# Designing a minibinder against a bacterial COQ10 START domain protein

The target is a bacterial coenzyme Q-binding protein COQ10 START domain-containing protein.

Target sequence: MHKTNSIIMQAPKMAIFETAANLELWPKILPHYRYIHYLDRSPNCNVVVMAAKRSGIPISWTSEQVIDAEKVEIRFHHLKAFTKGMRVVWTFHDTPGGIRVEIMHDLQFRMKFLAPIADMIIGGFFIHNIANKTLRCMKAYVEARANKVAA

Starting minibinder sequence: HEEEEEEEEEEEEEEELEDLKDHVRELARGLKKMAAEPGEPTPESRARARGQVSIFSALAKMLKSVAPEVAKELKDAVEELRKRYLQ

In silico complex, binder last:
């Protein structure tokens, strides 16, 4: 399973990167996130329980988060349960219209027979909607802050 | 050697299937909760339910051979949604 979501944000790249990396901010600015709970915390590598909802259906997962300031990337690796092994990468690209923020989800299932079932649930129903809403809400937040500074 | 590796692969596959069943049970509970939401159906909630009934009916059919009890739970939840929004 491989899914990519993207959006253009008209704000400074590093402001977007720092906002995306700061998971404590997520429940405050992303209404579909219920809570964030750190199990292990350091400046650039965290283990975190992330909890969201999709149309009233709660979902949570446990991830290792790596914040890579040199590459300007944020990477997640799911540590357990059905999505164990999923890799998530946030990338930030300069374009003439602003910063293209891209979220890639990649998961290889052990039982190939289950892959179509898993793709329907995870890729179609949850990832597409949660990732798109995250990008839309984060865009609104960072652009509003950029406009206030410019004003 | 190979027997130990084969046993570990079988345990991981069984765990993956059990994790899938748990995820589907959570999904079915979520669908039942949506079917119990108060208020009159709207064009938006009917469209949402139509899409959810379509995709999760197909999922229940796919699960029938590998997880029949969970497939039934999901099918029942889908029927509650259909009766609430599409009848």
């Amino acid at each position: 399973m491989h899914k990519t979501n993207s959006i253009i944000m008209q704000a400074p790249k590093m402001a977007i990167f720092e906002t995306a990396a700061n998971l404590e901010l997520w429940p405050k600015i992303l209404p579909h996130y219920r809570y964030i709970h750190y199990l292990d915390r350091s400046p650039n590598c965290n283990v975190v329980v992330m909890a969201a909802k999709r149309s009233g259906i709660p979902i949570s997962w446990t991830s290792e988060q790596v914040i890579d300031a040199e590459k300007v990337e944020i990477r997640f690796h799911h540590l357990k349960a059905f999505t164990k092994g999923m890799r998530v990468v946030w990338t930030f690209h300069d374009t003439p219209g602003g910063i293209r923020v891209e979220i890639m989800h990649d998961l290889q299932f052990r039982m190939k027979f289950l892959a179509p079932i898993a793709d329907m649930i995870i890729g179609g129903f949850f990832i597409h909607n949660i990732a798109n809403k995250t990008l839309r809400c984060m865009k609104a937040y960072v652009e509003a802050r950029a406009n206030k500074v410019a004003a | 050697h190979e027997e130990e590796e084969e046993e570990e692969e079988e345990e991981e596959e069984e765990e993956e299937l059990e994790d899938l069943k748990d995820h589907v049970r959570e999904l079915a509970r979520g669908l039942k909760k949506m079917a119990a939401e108060p208020g009159e159906p709207t064009p938006e909630s009917r469209a949402r339910a139509r899409g959810q009934v379509s995709i999760f009916s197909a999922l229940a059919k796919m699960l029938k051979s590998v997880a029949p009890e969970v497939a039934k739970e999901l099918k029942d939840a889908v029927e509650e949604l259909r009766k609430r929004y599409l009848q």

Every structure and outcome here is a computer's prediction of the interface, and none comes from a laboratory measurement.

## R48E

What happens when R48E reverses a charge in the binder's second helix? Predicted affinity is essentially unchanged. The binder's Arg48 rests against Ser55 in a target loop. Glutamate keeps that contact, adds a hydrogen bond to the serine and forms a salt bridge with the target's Arg54. Elsewhere, the binder's His23 loses contact with the target's Ile121. That loss may offset the gain, or the new polar bonds may be worth little in competition with water. The starting design stays.

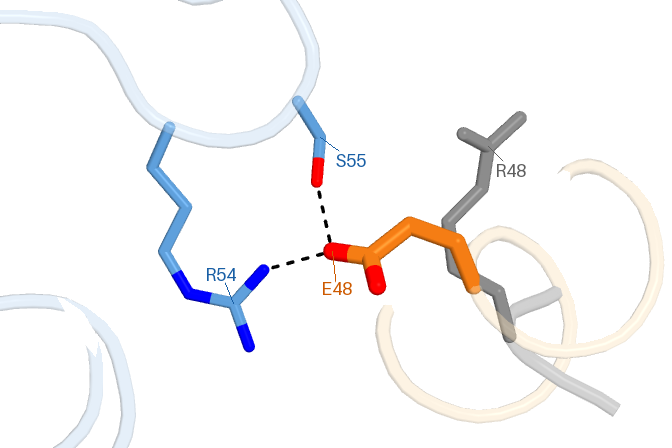
R48E beside the target's Arg54 and Ser55, with the old side chain in gray, the new one in orange and target residues in blue. In every panel, a dashed line is a polar contact in that particular model; only those that persist from model to model count as bonds in the text.

## K32R

Does K32R, which trades one positive side chain for another in the first helix, matter? It is computed to be neutral. Neither lysine nor arginine makes a lasting contact with the target from here, so the substitution has little to act on. The binder keeps Lys32.

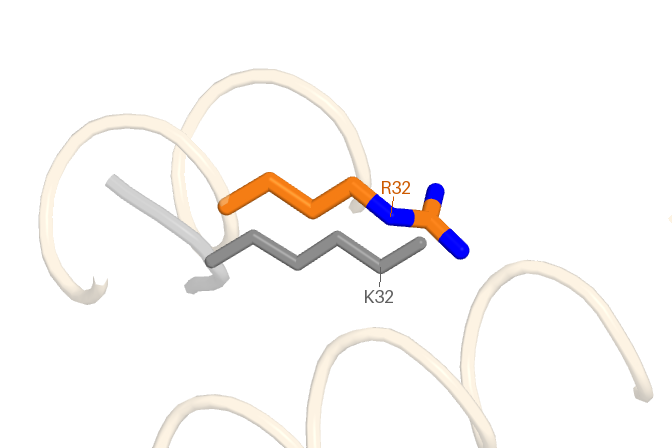
K32R, with no target residue near enough to be drawn.

## E16D, L17I and L20S

How does the first helix take E16D, L17I and L20S together? The combination is expected to hurt, and the candidate cannot be placed reliably on the target.

In the starting design, the binder's Glu16 hydrogen bonds to the backbone of the target's Arg110 and Met111. The binder's Leu17 lies against the target's Leu114, while its Leu20 nestles among the target's Phe82, Leu114 and Ile117. Aspartate shortens the reach of the acid, isoleucine branches close to the backbone, and serine replaces a hydrophobic side chain with a small polar one. Any of these could do harm, and this candidate cannot separate them. None is kept.

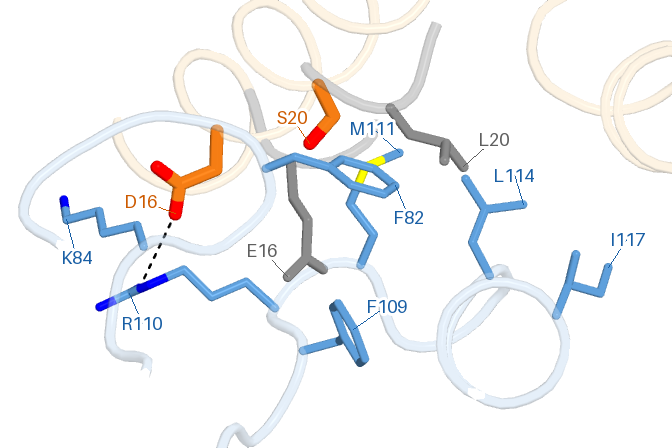
E16D and L20S amid target residues including Phe82, Arg110, Met111, Leu114 and Ile117.

## E16I

What about E16I on its own? Predicted affinity is lower, and no dependable binding arrangement emerges. Isoleucine's side chain cannot accept the hydrogen bonds that the binder's Glu16 takes from the backbone of the target's Arg110 and Met111. A reasonable inference is that this loop calls for an acceptor with glutamate's reach, which would also fit the earlier result with aspartate. Glu16 stays.

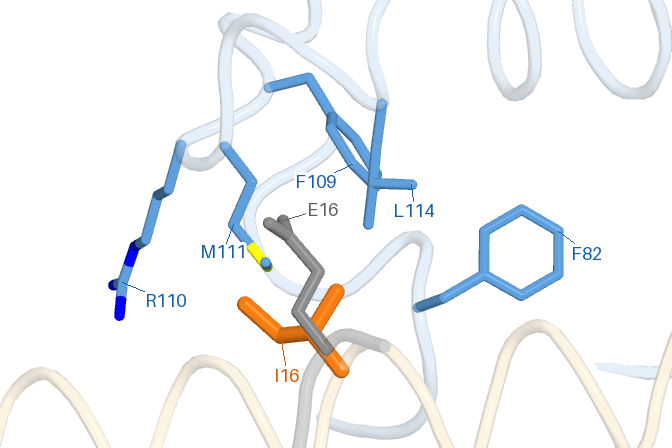
E16I with the target's Phe82, Phe109, Arg110, Met111 and Leu114.

## E12I

And if isoleucine goes one helical turn earlier, as E12I? This substitution is computed to be unfavorable, leaving the binder's position on the target uncertain. The binder's Glu12 lies along the target's Arg110. Isoleucine branches at its first side-chain carbon, so it may fit awkwardly beside the arginine or suit the helix less well, though the contacts do not establish the cause. The starting design is still the best design so far.

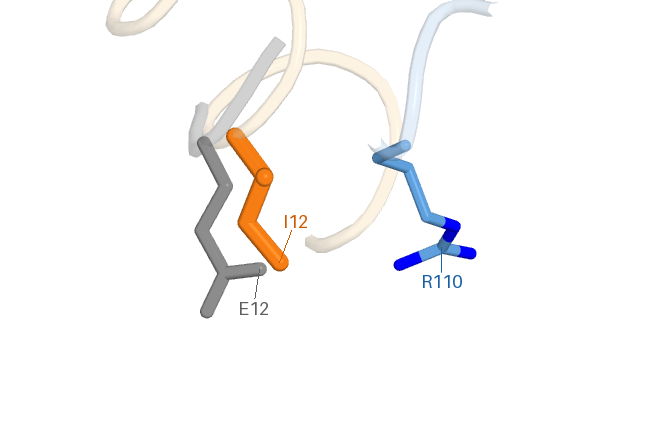
E12I next to the target's Arg110.

## M34L

What does M34L do toward the far end of the first helix? It is expected to help. The binder's Met34 touches the target's Ser55, whereas leucine settles against the neighboring Gly56. Glycine has no side chain, so a compact hydrophobic group can approach its backbone closely. Leucine is also less flexible than methionine and may give up less freedom on binding. With M34L carried forward, this candidate becomes the best design so far.

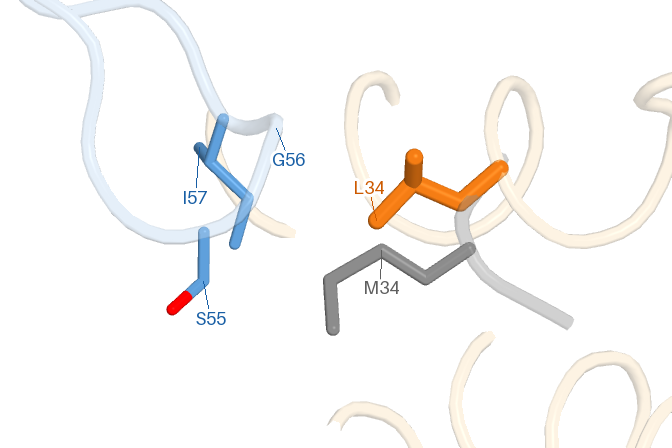
M34L beside the target's Ser55, Gly56 and Ile57.

## I55L

Is there anything to choose between two isomers, as I55L asks of the second helix? Predicted affinity hardly moves. The binder's Ile55 sits against Met120 and Phe125 on a helical stretch of the target, and leucine meets the same partners. This hydrophobic surface seems indifferent to where the side chain branches. Ile55 is retained.

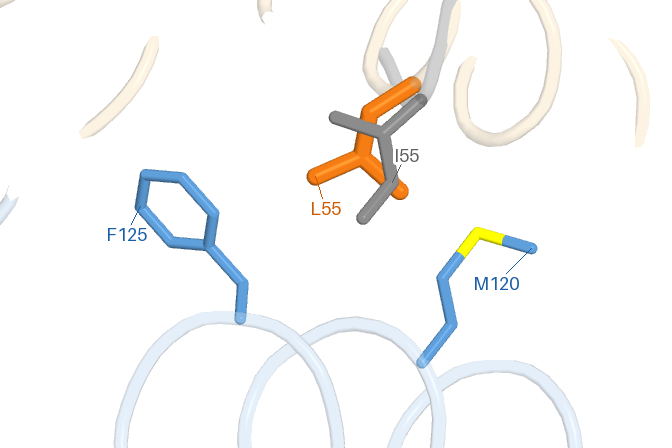
I55L with the target's Met120 and Phe125.

## A58S

What comes of adding a hydroxyl group to the second helix with A58S? The substitution is expected to make little difference. The binder's Ala58 contacts the target's Met120, which serine only grazes. Since loosening this contact has no clear cost, the alanine probably contributes little. The serine is not carried forward.

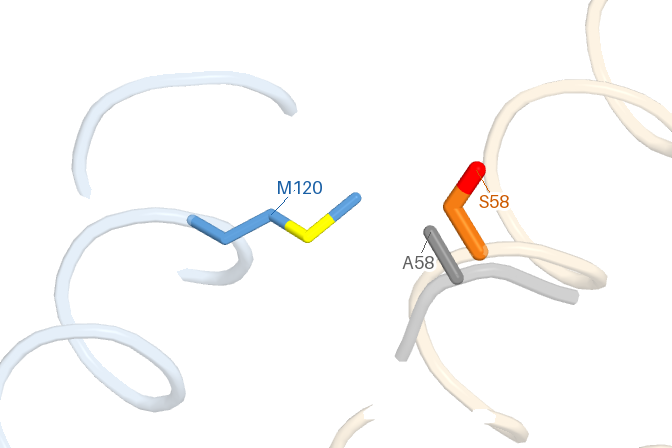
A58S near the target's Met120.

## E9K, V24F and V66I

How do E9K, V24F and V66I fare as a set, spread over the first two helices? They are computed to be strongly unfavorable, and the candidate finds no convincing way to sit on the target.

Beforehand, the binder's Glu9 has no persistent target partner, its Val24 just brushes the target's Ile121, and its Val66 contacts the target's Phe113. Lysine reverses a charge near the end of the binder that faces the target's positive Arg110. Phenylalanine and isoleucine both add bulk, perhaps where there is no room. The blame cannot be assigned to any one substitution, and all three are dropped.

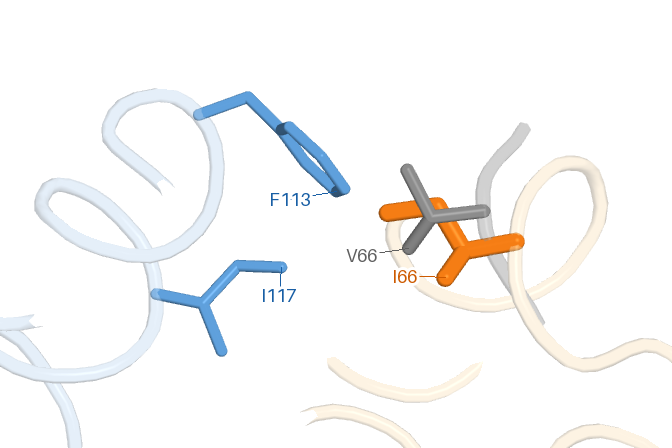
V66I beside the target's Phe113 and Ile117.

## Q52D

Does a shorter, charged side chain in the second helix, Q52D, shift the balance? Predicted affinity stays about level. The binder's Gln52 hydrogen bonds to the backbone of the target's Ser55, and aspartate also finds a hydrogen bond to that serine. One polar link apparently stands in for the other, and Gln52 remains.

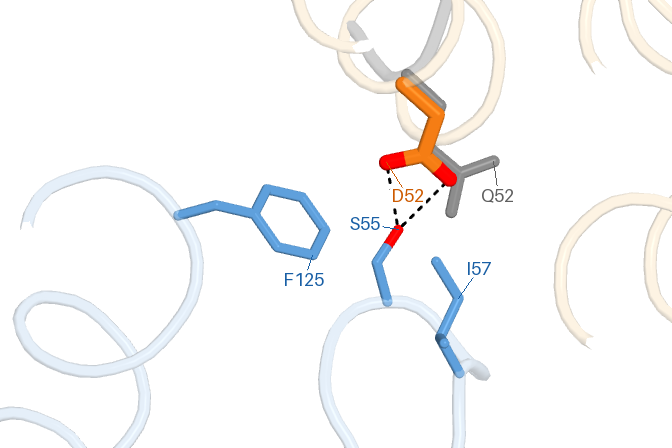
Q52D with the target's Ser55, Ile57 and Phe125.

## E12Q

What if the first helix loses a charge but keeps its shape, through E12Q? The effect is computed to be negligible. In the best design so far, the binder's Glu12 both lies against the target's Arg110 and forms a salt bridge with it. Glutamine stays alongside and makes a hydrogen bond instead. The charge therefore looks dispensable, which suggests that isoleucine's earlier trouble had more to do with its shape. Glutamine is not adopted.

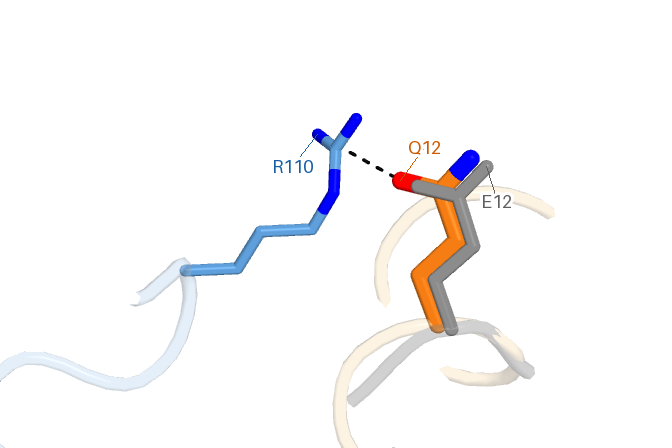
E12Q alongside the target's Arg110.

## L20F

What does a larger hydrophobic side chain, L20F, bring to the first helix? Predicted affinity is far lower, with no trustworthy placement of the binder. The binder's Leu20 fits among the target's Phe82, Leu114 and Ile117. Phenylalanine is hydrophobic too, but its broad, rigid ring probably cannot be accommodated in the same space. Together with the earlier candidate containing serine, this hints at a site suited to a medium-sized aliphatic group, although only phenylalanine is tested alone. Leu20 stays.

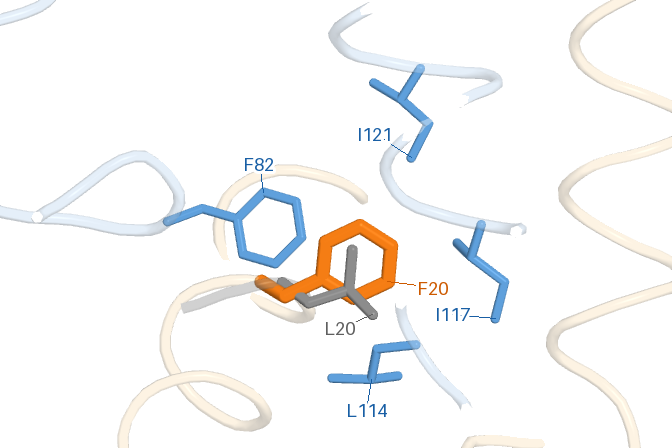
L20F, with the candidate laid onto the earlier design's pose, among the target's Phe82, Leu114, Ile117 and Ile121.

## I55V

Does trimming a carbon from the second helix with I55V register? It is expected neither to help nor to hurt appreciably. Valine only skims the target's Met120 and Phe125, where the binder's Ile55 makes fuller contact. With leucine and valine both tolerated, close packing here does not seem decisive. The binder keeps its isoleucine.

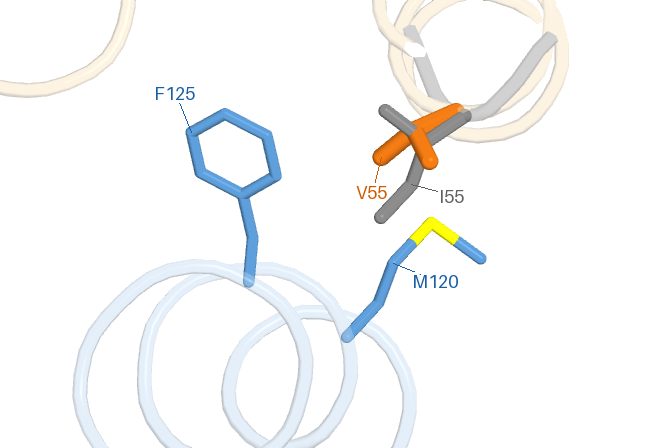
I55V near the target's Met120 and Phe125.

## E12L, H23F and A58K

What follows when E12L and H23F in the first helix join A58K in the second? The combination is computed to be favorable.

The binder's Leu12 gives up glutamate's salt bridge but still lies against the target's Arg110, and Lys58 keeps alanine's contact with the target's Met120. The broadest change is at binder position 23. Histidine touches the target's Phe82 and Ile121, while phenylalanine keeps those partners and also reaches the target's Ile122 and Phe126. A nonpolar ring is a natural match for such a hydrophobic patch.

The surrounding contacts shift too. The binder's Ile55 and Phe56 gain the target's Ile121. Meanwhile, the binder's Leu20 loses the target's Leu114 and Ile117, and its Leu63 also loses Ile117. H23F is a plausible source of the gain, but no candidate isolates it. All three substitutions enter the best design so far.

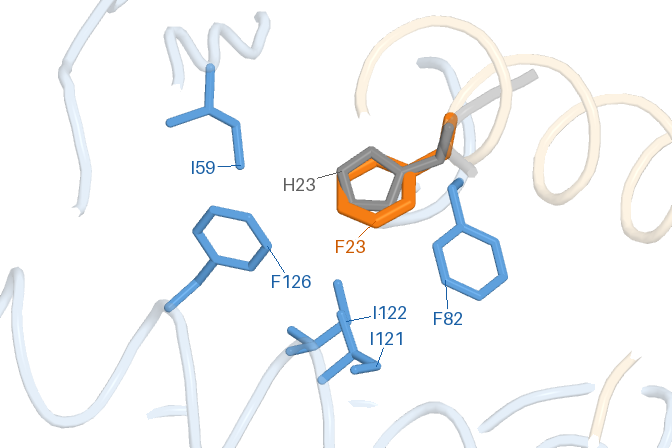
H23F among the target's Ile59, Phe82, Ile121, Ile122 and Phe126.

## L34R, G39E and R84K

Where do L34R in the first helix, G39E in the following loop and R84K in the third helix lead? Together they are expected to hurt. The binder's Leu34 sits against the target's Gly56, whereas arginine makes only glancing contact with the target's Ser55. Binder positions 39 and 84 have no regular target partners before or after. Losing the compact leucine is thus the likeliest cause, in keeping with M34L, though the other substitutions could affect the binder's own fold. None is carried forward.

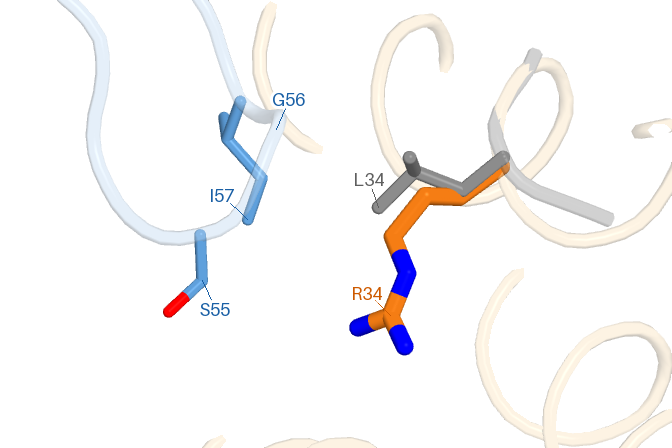
L34R beside the target's Ser55, Gly56 and Ile57.

## G30A

Can a single methyl group, added to the first helix by G30A, make a difference? Predicted affinity is higher. The binder's Gly30 has no consistent target contact, and alanine only lightly touches Ile57 and Pro58 on a target strand. So faint a contact may not explain the result. Alanine also favors a helix much more than glycine does, so it may steady this part of the binder. G30A joins the best design so far.

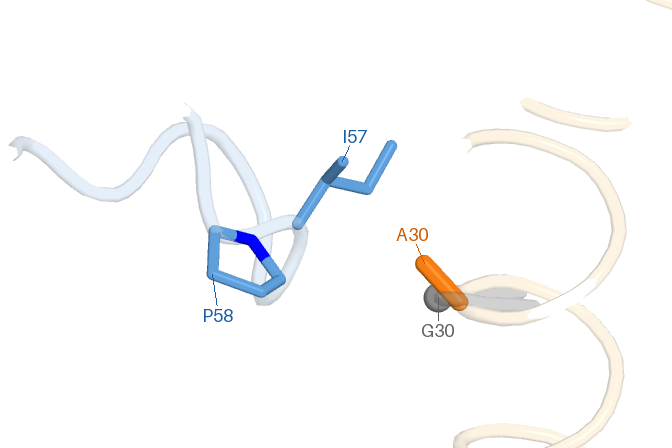
G30A near the target's Ile57 and Pro58.

## L27F

How does an aromatic ring one turn from Phe23 in the first helix, L27F, work out? It is computed to be unfavorable. The binder's Leu27 contacts the target's Ile57, and phenylalanine extends from there to the target's Ile121 and Phe126.

However, the binder's Phe23 loses those very partners and picks up the target's Ile59. The binder's Ala30 gains firmer contact with the target's Ile57, while its Leu31 loses that contact. The two rings appear to compete for one patch, so a side chain can gain contacts while the interface as a whole suffers. Leu27 stays.

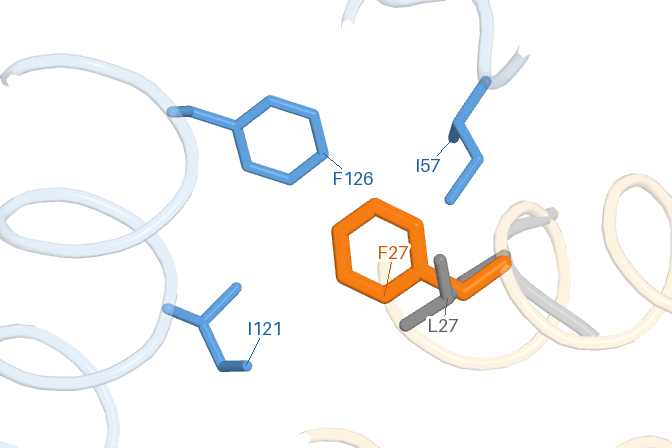
L27F with the target's Ile57, Ile121 and Phe126.

## What the predictions favor

The best design overall carries E12L, H23F, G30A, M34L and A58K. Its predicted affinity is far higher than that of the starting design, and its interface is modelled with confidence.

Final sequence: HEEEEEEEEEELEEEELEDLKDFVRELARALKKLAAEPGEPTPESRARARGQVSIFSKLAKMLKSVAPEVAKELKDAVEELRKRYLQ

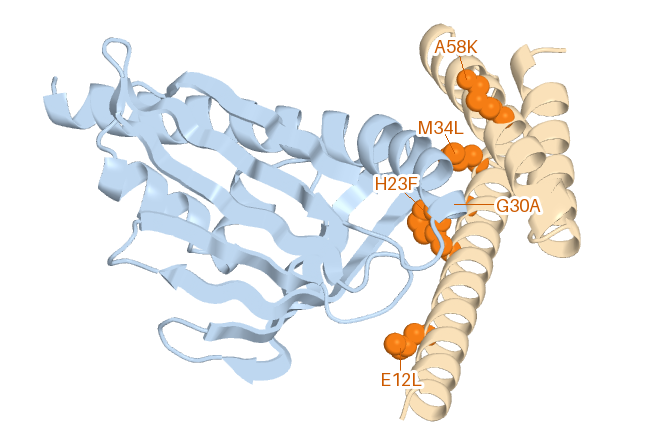
The whole final complex, with the target in pale blue, the binder in pale orange and the side chains that differ from the start as orange spheres.

The predictions favor a hydrophobic center with carefully sized side chains. The binder's Phe23 covers the target's Phe82, Ile121 and Phe126, flanked by leucines at binder positions 20 and 27. From the second helix, Ile55, Phe56, Lys58, Leu59, Met62 and Val66 line the target's helical surface from Phe113 to Phe125. Binder position 55 accepts several aliphatic residues, while the last three of these residues are never varied alone.

At one end, the target's loop at Arg110 and Met111 favors the binder's Glu16 as a hydrogen bond acceptor. Binder position 12 takes glutamate, glutamine or, in combination, leucine, and the binder's Glu9 makes a salt bridge to the target's Arg110 in the final design. At the other end, the target's stretch from Ser55 to Pro58 favors compact nonpolar partners, with alanine at binder position 30 and leucine at 34, while the binder's Leu31 contacts the target's Ile57. Rearranging polar bonds from binder positions 48 and 52 brings no predicted gain.

The predictions argue against phenylalanine at binder positions 20 and 27, against isoleucine at 12 and 16 and, less certainly, against arginine at 34.